Tuning a minibinder against Arsenophonus single-stranded DNA-binding protein

The target is the single-stranded DNA-binding protein of Arsenophonus.

Target sequence: MSNQNQCNFTGRIGKLDIRYIPSNDIFIPFTTFSLAISKSRKDSNGQWIDETTWINCKAFKKIAEYIEKHAQKGTFVRVTTAYQENKWTDKSGQQRISPEFLVNDIEILGNRKEKITLESQGKLNMPTTSQPTSNPIHQSDFEDQDIPF

Starting binder: GKYELNLEFIFPLSQKELMKRLAPKIARRTKREILRRLGDDDYDVRVTHYIERKGNKYHLFHRFEIERRQ

Modelled complex:
């Protein structure tokens, strides 16, 4: 029997790190991001103040790809997550706990998309179309190469 | 002794599927070539690799850890 473990948040995406990790001859999409959760309240003088909490979120597979395709820094999202703890030992021998939130569902609530105007496009360099940016390693790359020995 | 080889390849976003296809081939070919030059019976090679998006590009990293067999 599995216990309930669901944490729901809304907030704005901060730092966003997009990776693809190999597993059994395929690549698994893996995305991490910080999420800024702000709460406004009135102080004793009637002025609004903001309190921001940062959480660390991670996503895999289809959710990770969705974030890569549709989200960026500043995107406002709702997430349904599961709390997880990353336990590790630092170099001084102390045990540390890093809270992490595994994203099980995400909804984009607002996205401040970059506006592309004709003037902006007129300043762009002509990108090189469809040339491979790297060749596979071929044999000559190893003949006088910097393998140490 | 113990050695390390690091390779980095950069792909435009449009070549994501090509990059994913090439990554394991590069890993296998490079591991095979390292063992051929050093001696297959004498060394172990462990390869790890991953892809990181940096801006408008994908960066494919390969790390080869080369260690003489005990």
């Amino acid at each position: 029997m599995s216990n309930q473990n669901q944490c729901n948040f809304t907030g704005r995406i901060g730092k966003l790190d997009i990776r693809y990790i190999p597993s059994n001859d395929i690549f698994i999409p893996f995305t991490t991001f910080s999420l800024a959760i702000s709460k406004s309240r009135k102080d004793s003088n009637g002025q609004w103040i903001d309190e921001t909490t940062w959480i660390n979120c991670k996503a895999f597979k289809k959710i990770a790809e969705y974030i890569e395709k549709h989200a960026q820094k500043g995107t406002f999202v709702r997430v349904t997550t599961a709390y997880q703890e990353n336990k590790w030992t630092d170099k001084s021998g102390q045990q540390r706990i890093s809270p992490e939130f595994l994203v099980n569902d995400i909804e984009i609530l607002g996205n401040r998309k970059e506006k592309i105007t004709l003037e902006s496009q007129g300043k762009l360099n002509m990108p090189t179309t469809s040339q491979p940016t790297s060749n596979p390693i071929h044999q000559s790359d190893f003949e006088d190469q910097d393998i140490p020995f | 002794g113990k050695y390390e080889l690091n390779l980095e390849f950069i792909f435009p976003l449009s070549q994501k599927e090509l990059m994913k296809r090439l990554a394991p081939k590069i890993a296998r070919r490079t591991k095979r070539e390292i063992l051929r030059r050093l001696g297959d019976d004498d060394y172990d090679v462990r390869v790890t690799h991953y892809i990181e998006r940096k801006g408008n590009k994908y960066h494919l990293f390969h790390r080869f850890e080369i260690e003489r067999r005990q």

Nothing here was tested at the bench: all structures and all effects on binding are computed predictions.

What do the replacements Y50V and E52I do on the binder's second strand? Tyr50 and Glu52 both rest against target Arg19, and Glu52 forms a salt bridge with it while lying near the like-charged target Asp17. The pair scores above the starting design and becomes the parent, the design that further trials build on. In a different pose, Ile52 packs on Arg19 and Val50 only grazes target residues 19 to 21. Valine and isoleucine both suit strands, and removing the repulsion from Asp17 may offset the lost salt bridge.

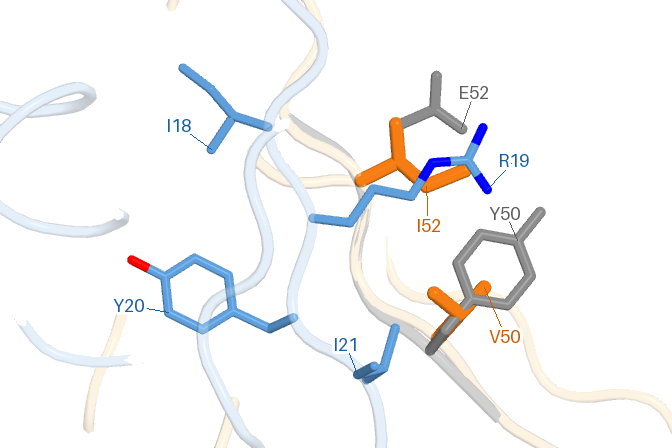
Y50V and E52I beside target Ile18, Arg19, Tyr20 and Ile21, with old side chains gray, new ones orange and target residues blue. In every panel, a dashed line is a polar contact in that particular model; only those that persist from model to model count as bonds in the text.

How does the binder respond to K16I, K25Y, I51M and Y58N? Helix residue Lys16, second-strand Ile51 and third-strand Tyr58 all pack on target Tyr20. Lys16 also pairs with target Glu65, Ile51 reaches target Phe27, and Tyr58 hydrogen-bonds to target Glu68, while Lys25 has no stable contact. This variant scores far below the parent and is dropped. It has no reliable pose, perhaps because so much around Tyr20 changes at once.

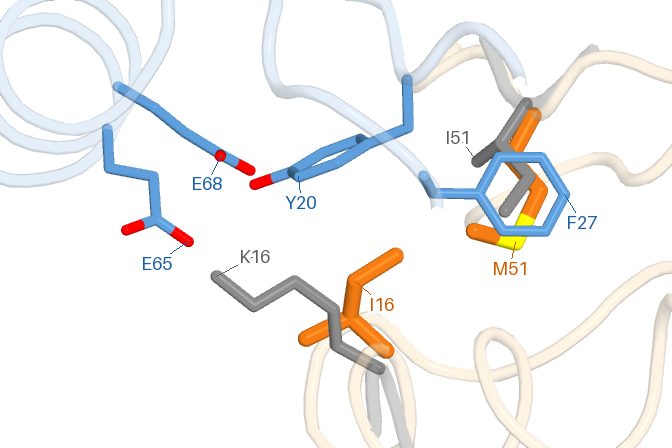
I51M and K16I with target Tyr20, Phe27, Glu65 and Glu68.

What about V47I and F61Y, on the second and third strands? Neither original residue holds a contact with the target. The result is level with the parent, which stays. The pose shifts, but the new side chains make no lasting contact either, so the added methyl and hydroxyl groups seem to have little to act on.

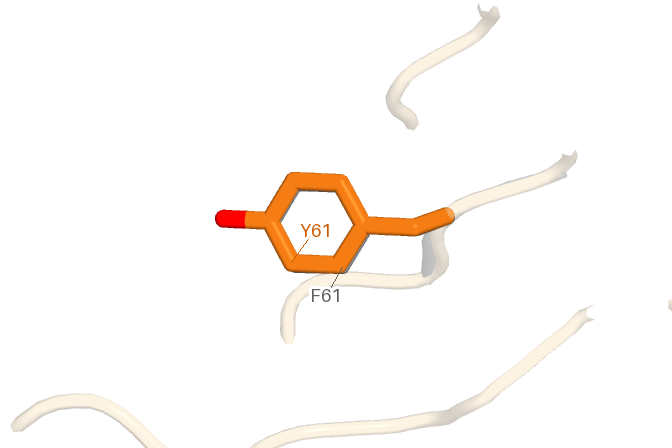
F61Y, with no target residue near enough to draw.

Next, how do F9Y and V50Y fare? Phe9, on the first strand, has no stable partner, and Val50 lightly touches target Arg19, Tyr20 and Ile21. Together they are predicted to weaken binding and are not kept. Tyr9 just brushes target Ile147, and Tyr50 only skims target Arg19, Tyr20 and Phe27. The ring at 50 apparently adds bulk without useful packing, though Tyr9 may share the blame.

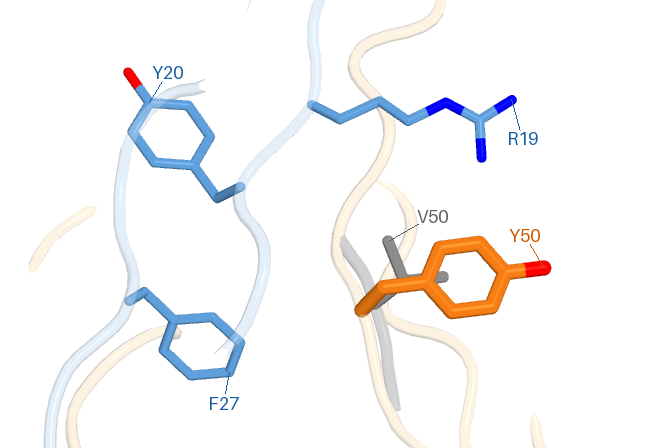
V50Y beside target Arg19, Tyr20 and Phe27.

What follows from K16V and L22D in the helix? Lys16 packs on and hydrogen-bonds to target Tyr20 and forms a salt bridge with target Glu65; Leu22 grazes target Ile147. The variant scores below the parent and is set aside. In a different pose, Val16 still packs on Tyr20 but can make neither polar bond, and Asp22 has no steady partner. The lost bonds are a plausible cause, as is the poor fit of valine and aspartate to a helix.

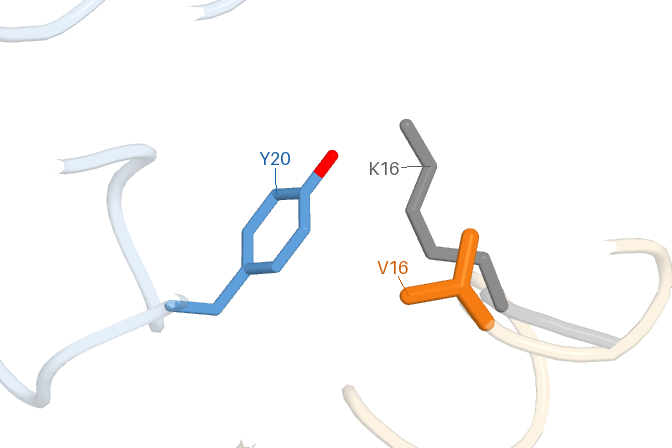
K16V next to target Tyr20.

How do K20Y and I51Q play out? Helix residue Lys20 lies against target Phe27. Ile51 packs on target Tyr20 and Phe27, and its backbone hydrogen-bonds to that of Tyr20, pairing a binder strand with a target strand. Predicted binding weakens sharply, so the parent stands. No dependable pose emerges. A polar glutamine probably suits these aromatic rings poorly, and tyrosine at 20 may crowd them.

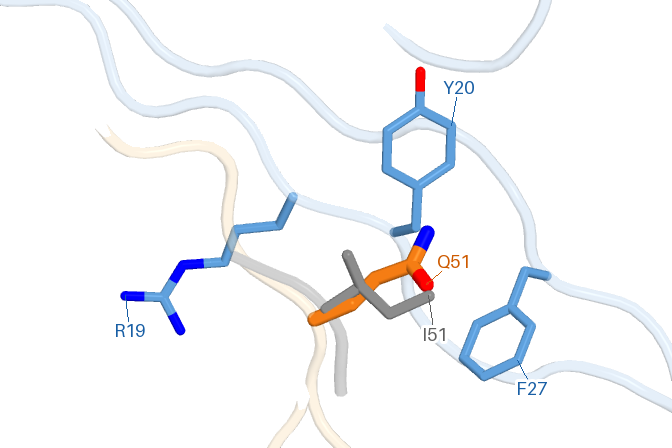
I51Q with target Arg19, Tyr20 and Phe27.

And I51E with R53Q? Alongside Ile51 and its contacts with target Tyr20 and Phe27, Arg53 extends the backbone pairing to target Ile18, packs on Ile18 and Glu68, and forms a salt bridge with the latter. This pair lands far below the parent and is discarded. Its placement on the target is uncertain, but putting a charge against the rings while removing Glu68's positive partner could be costly on both counts.

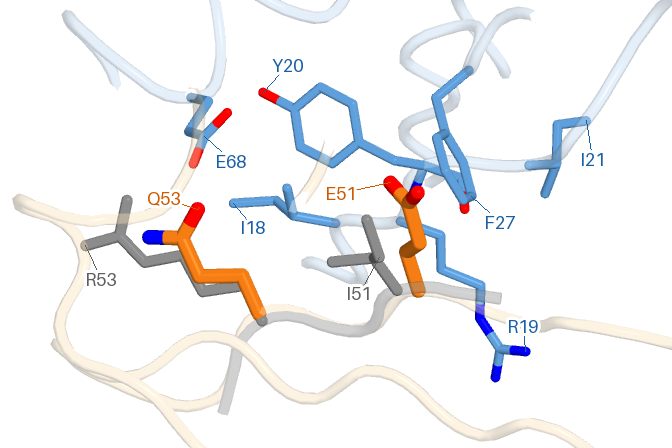
I51E and R53Q with target Ile18, Tyr20, Phe27 and Glu68.

What happens with F9V on the first strand and K25L, I26V and R29T in the helix? None of the original residues is in steady contact with the target. The variant scores about the same as the parent and is not adopted. The pose moves, yet the new residues stay unengaged too, suggesting some freedom at these positions.

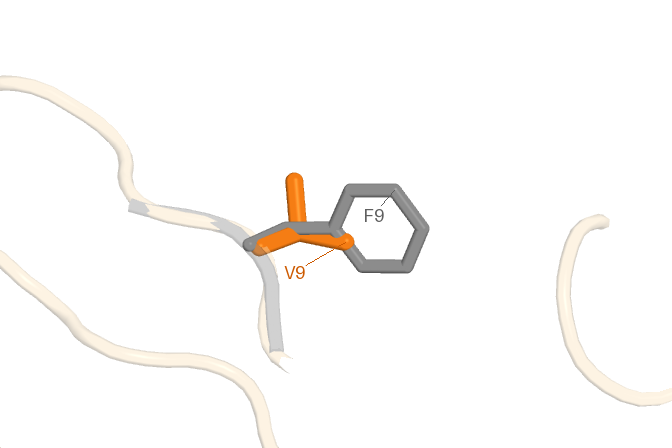
F9V, with no target residue within drawing range.

Do R21Y and R29Y make a difference? Both helix arginines lack a stable target partner. Predicted binding is essentially unchanged, and so the parent remains. Neither tyrosine finds a lasting contact, though the shifted pose brings binder Ile52 against target Pro148. Aromatic rings seem to offer little without a surface to lie on.

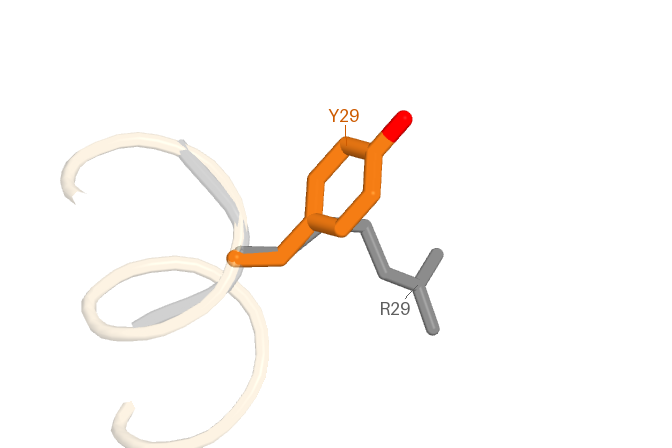
R29Y, with no target residue close enough to show.

What comes of combining K20Y, L22F, K25W and V50A? Lys20 packs on target Phe27, Leu22 brushes target Ile147, Val50 skims target residues 19 to 21, and Lys25 has no regular contact. The set is predicted to weaken binding greatly and is rejected. No trustworthy pose is available to explain it. Tyr20 on the binder has now appeared in two steep declines, but never alone, and the other rings or the loss of strand-favoring valine could also matter.

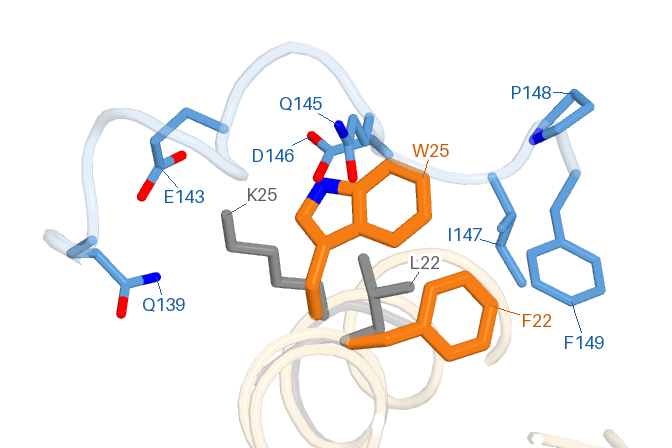
K25W and L22F near the target's C-terminal stretch, including Ile147, Pro148 and Phe149.

How about L22M and R29Q in the helix? Leu22 has only its faint contact with target Ile147, and Arg29 has none that persists. The score is on a par with the parent's, and neither replacement is carried forward. Met22 loses that contact and Gln29 gains none, while binder Phe61 meets target Pro148 as the pose shifts. Such contacts with the target's tail appear to count for little.

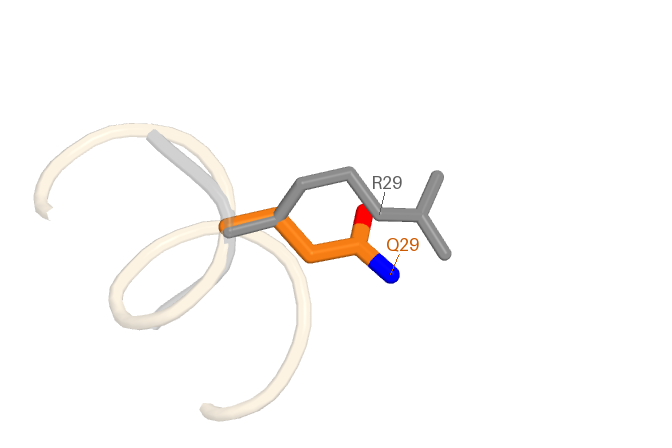
R29Q, with no target residue near enough to appear.

Where do L7Y and V50L lead? Leu7, on the first strand, makes no steady contact, and Val50 sits lightly against target residues 19 to 21. The variant scores below the parent, which is retained. Tyr7 grazes target Pro132 and Leu50 packs on target Arg19, so the contacts do not explain the decline. Leucine's weaker preference for strands is one possibility; Tyr7 disturbing the binder's fold is another.

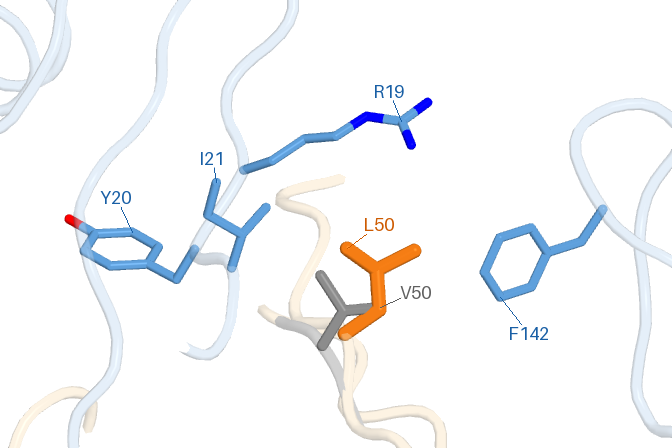
V50L with target Arg19, Tyr20, Ile21 and Phe142.

What is the effect of K25Q and I52L? Helix residue Lys25 has no stable partner, while Ile52 packs on target Arg19. The variant roughly matches the parent and does not displace it. Gln25 remains unengaged and Leu52 packs on Arg19 in turn. Either aliphatic shape seems able to lie along the arginine's hydrocarbon stem.

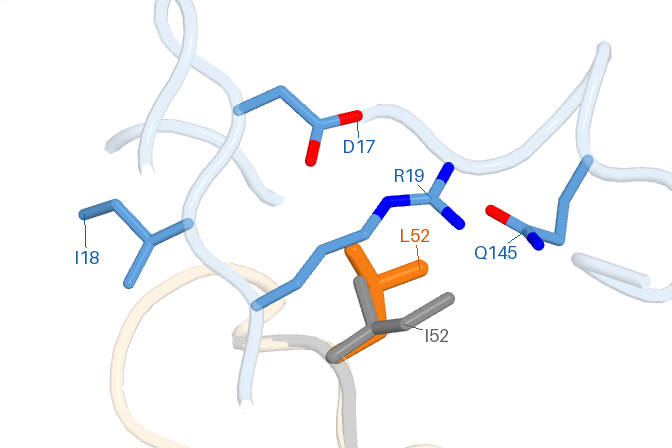
I52L beside target Asp17, Ile18, Arg19 and Gln145.

What do F9I and I51V bring? Phe9 has no regular target contact, whereas Ile51 pairs its backbone with target Tyr20 and packs on Tyr20 and Phe27. These replacements are predicted to weaken binding and are left behind. Ile9 stays unengaged, Val51 keeps the same partners, and binder Lys20 now reaches target Tyr20. No lost contact accounts for the result, but valine is a carbon shorter and may fill the space by the rings less well.

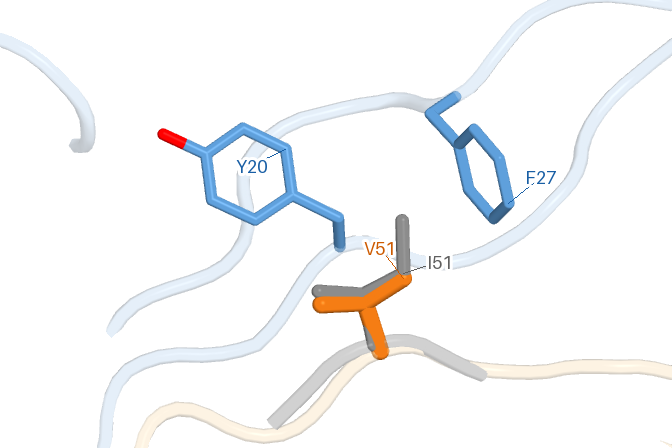
I51V against target Tyr20 and Phe27.

How does F9L do alongside Y58N? Phe9 is without a steady partner, and Tyr58 packs on target Tyr20 and Glu68 and hydrogen-bonds to Glu68. The pair scores far below the parent and goes no further. Neither new residue holds a contact. As the pose shifts, binder Lys16 trades target Glu65 for Glu68 and Lys20 reaches target Tyr20, while binder His49 and Arg53 stop packing on target Pro22 and Glu68, respectively. Since position 9 tolerated valine earlier, the likelier cause is that asparagine is too short to do tyrosine's job.

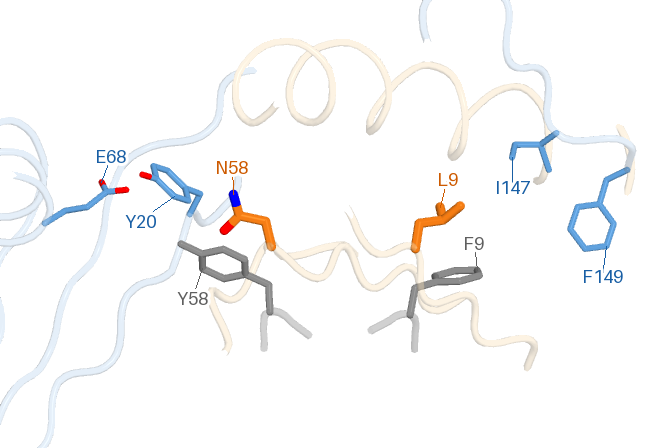
Y58N and F9L with target Tyr20, Glu68, Ile147 and Phe149.

What about L18V, K20D and A23K in the helix, together with R53M? Leu18 has no stable contact, Lys20 and Ala23 pack on target Phe27, and Arg53 engages target Ile18 and Glu68. The predicted loss of binding is large, and the parent is kept. There is no credible pose to inspect. Aspartate and a long lysine in place of alanine may fit badly against Phe27, and methionine cannot form the Glu68 salt bridge.

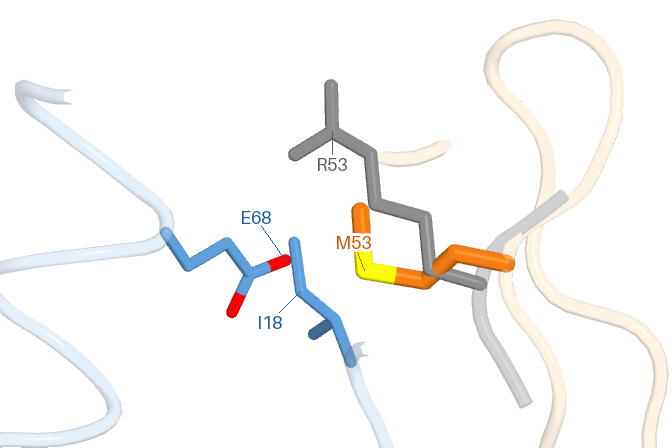
R53M with target Ile18 and Glu68.

How do K20L, D42L, V47I and H49A work together? Lys20 packs on target Phe27, and second-strand His49 on target Pro22 and Phe27; loop residue Asp42 and strand residue Val47 have no steady partners. The set is predicted to strengthen binding and becomes the new parent. Leu20 packs on both target Tyr20 and Phe27, Ala49 keeps only Phe27, and Leu42 and Ile47 remain unengaged. Binder Arg53 stops packing on target Glu68 but retains the salt bridge. A more hydrophobic, less crowded seat for the rings is a likely explanation, although no single replacement can be credited.

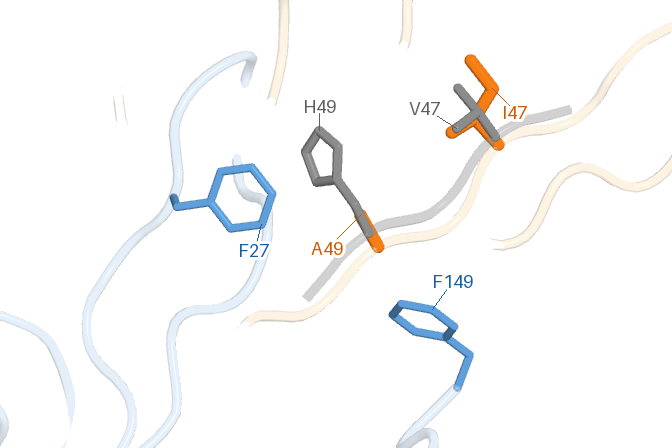
H49A and V47I with target Phe27 and Phe149.

What happens when N6W, E8V, R53Y and Y58R are made on this parent? First-strand Asn6 and Glu8 hold no contacts. Arg53 meets target Ile18 and Glu68, and Tyr58 meets target Tyr20 and Glu68. The variant scores far below the parent and is dropped. Its pose is unresolved, but it suggests that arginine and tyrosine cannot simply trade places around Glu68, unless the first-strand changes are responsible.

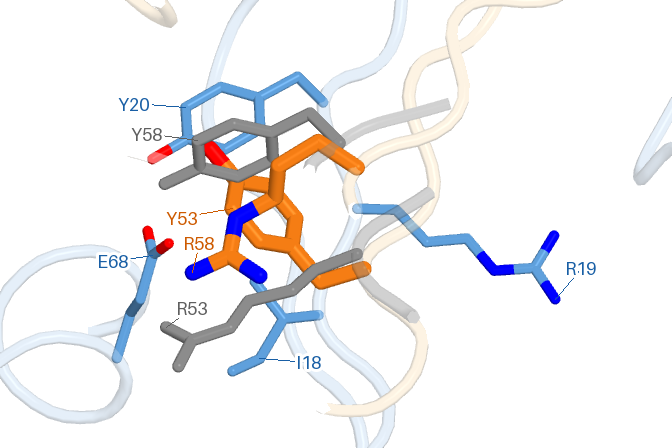
R53Y and Y58R with target Ile18, Arg19, Tyr20 and Glu68.

And what of I10Q with R53D? Ile10, on the first strand, has no steady contact in this parent. Arg53 pairs its backbone with target Ile18, packs on it and forms a salt bridge with target Glu68. Binding is predicted to weaken, so the parent stays. Gln10 is unengaged, and Asp53 preserves the Ile18 contacts but places a negative charge near Glu68. Turning attraction into repulsion probably explains the decline.

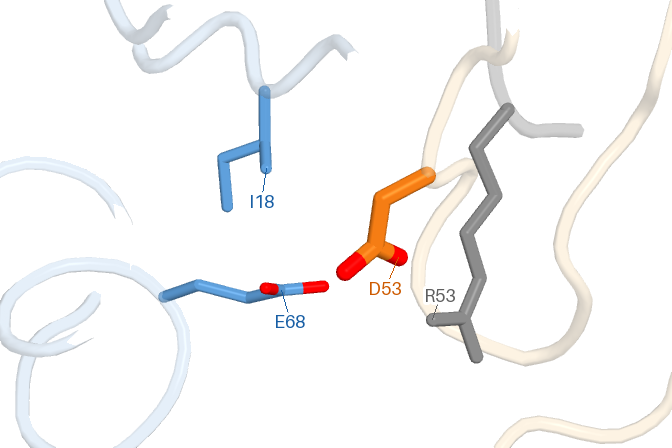
R53D beside target Ile18 and Glu68.

The best design overall carries Y50V and E52I together with K20L, D42L, V47I and H49A. It scores far above the starting binder, and its interface is predicted with confidence.

Final binder: GKYELNLEFIFPLSQKELMLRLAPKIARRTKREILRRLGDDLYDVRITAVIIRKGNKYHLFHRFEIERRQ

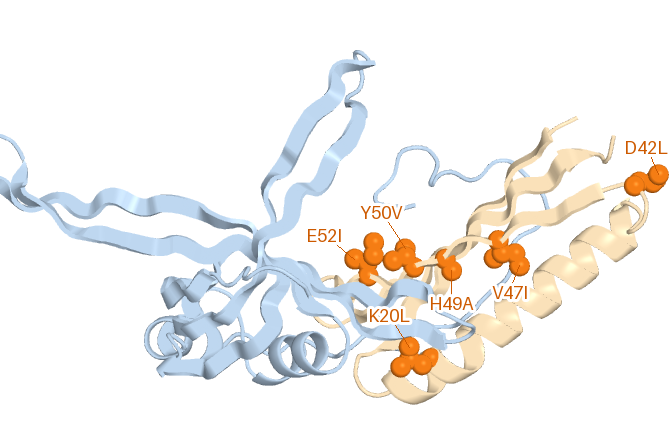
The final complex, with the target pale blue, the binder pale orange and side chains that differ from the start as orange spheres.

The predictions favor a binder that pairs a strand with target Ile18 and Tyr20, through the backbone of positions 53 and 51, and surrounds target Tyr20 and Phe27 with nonpolar side chains. In the binder, that means isoleucine at 51, leucine at 20 and 60, and small alanines at 23 and 49. Against target Arg19, they favor valine at 50 and isoleucine or leucine at 52. The target's acidic helix is best met by binder Lys16 at Glu65 and by Arg53 and Tyr58 at Glu68, with Lys16 and Tyr58 also resting on target Tyr20.

Because replacements came in groups, individual roles remain inferences. Still, the predictions argue against polar or shorter residues at binder position 51, acidic or bulky aromatic ones at 20, larger ones at 50, and giving up the positive charges at 16 and 53 or the tyrosine at 58. Changes away from this patch, and stray contacts with the target's tail, show no predicted benefit on their own.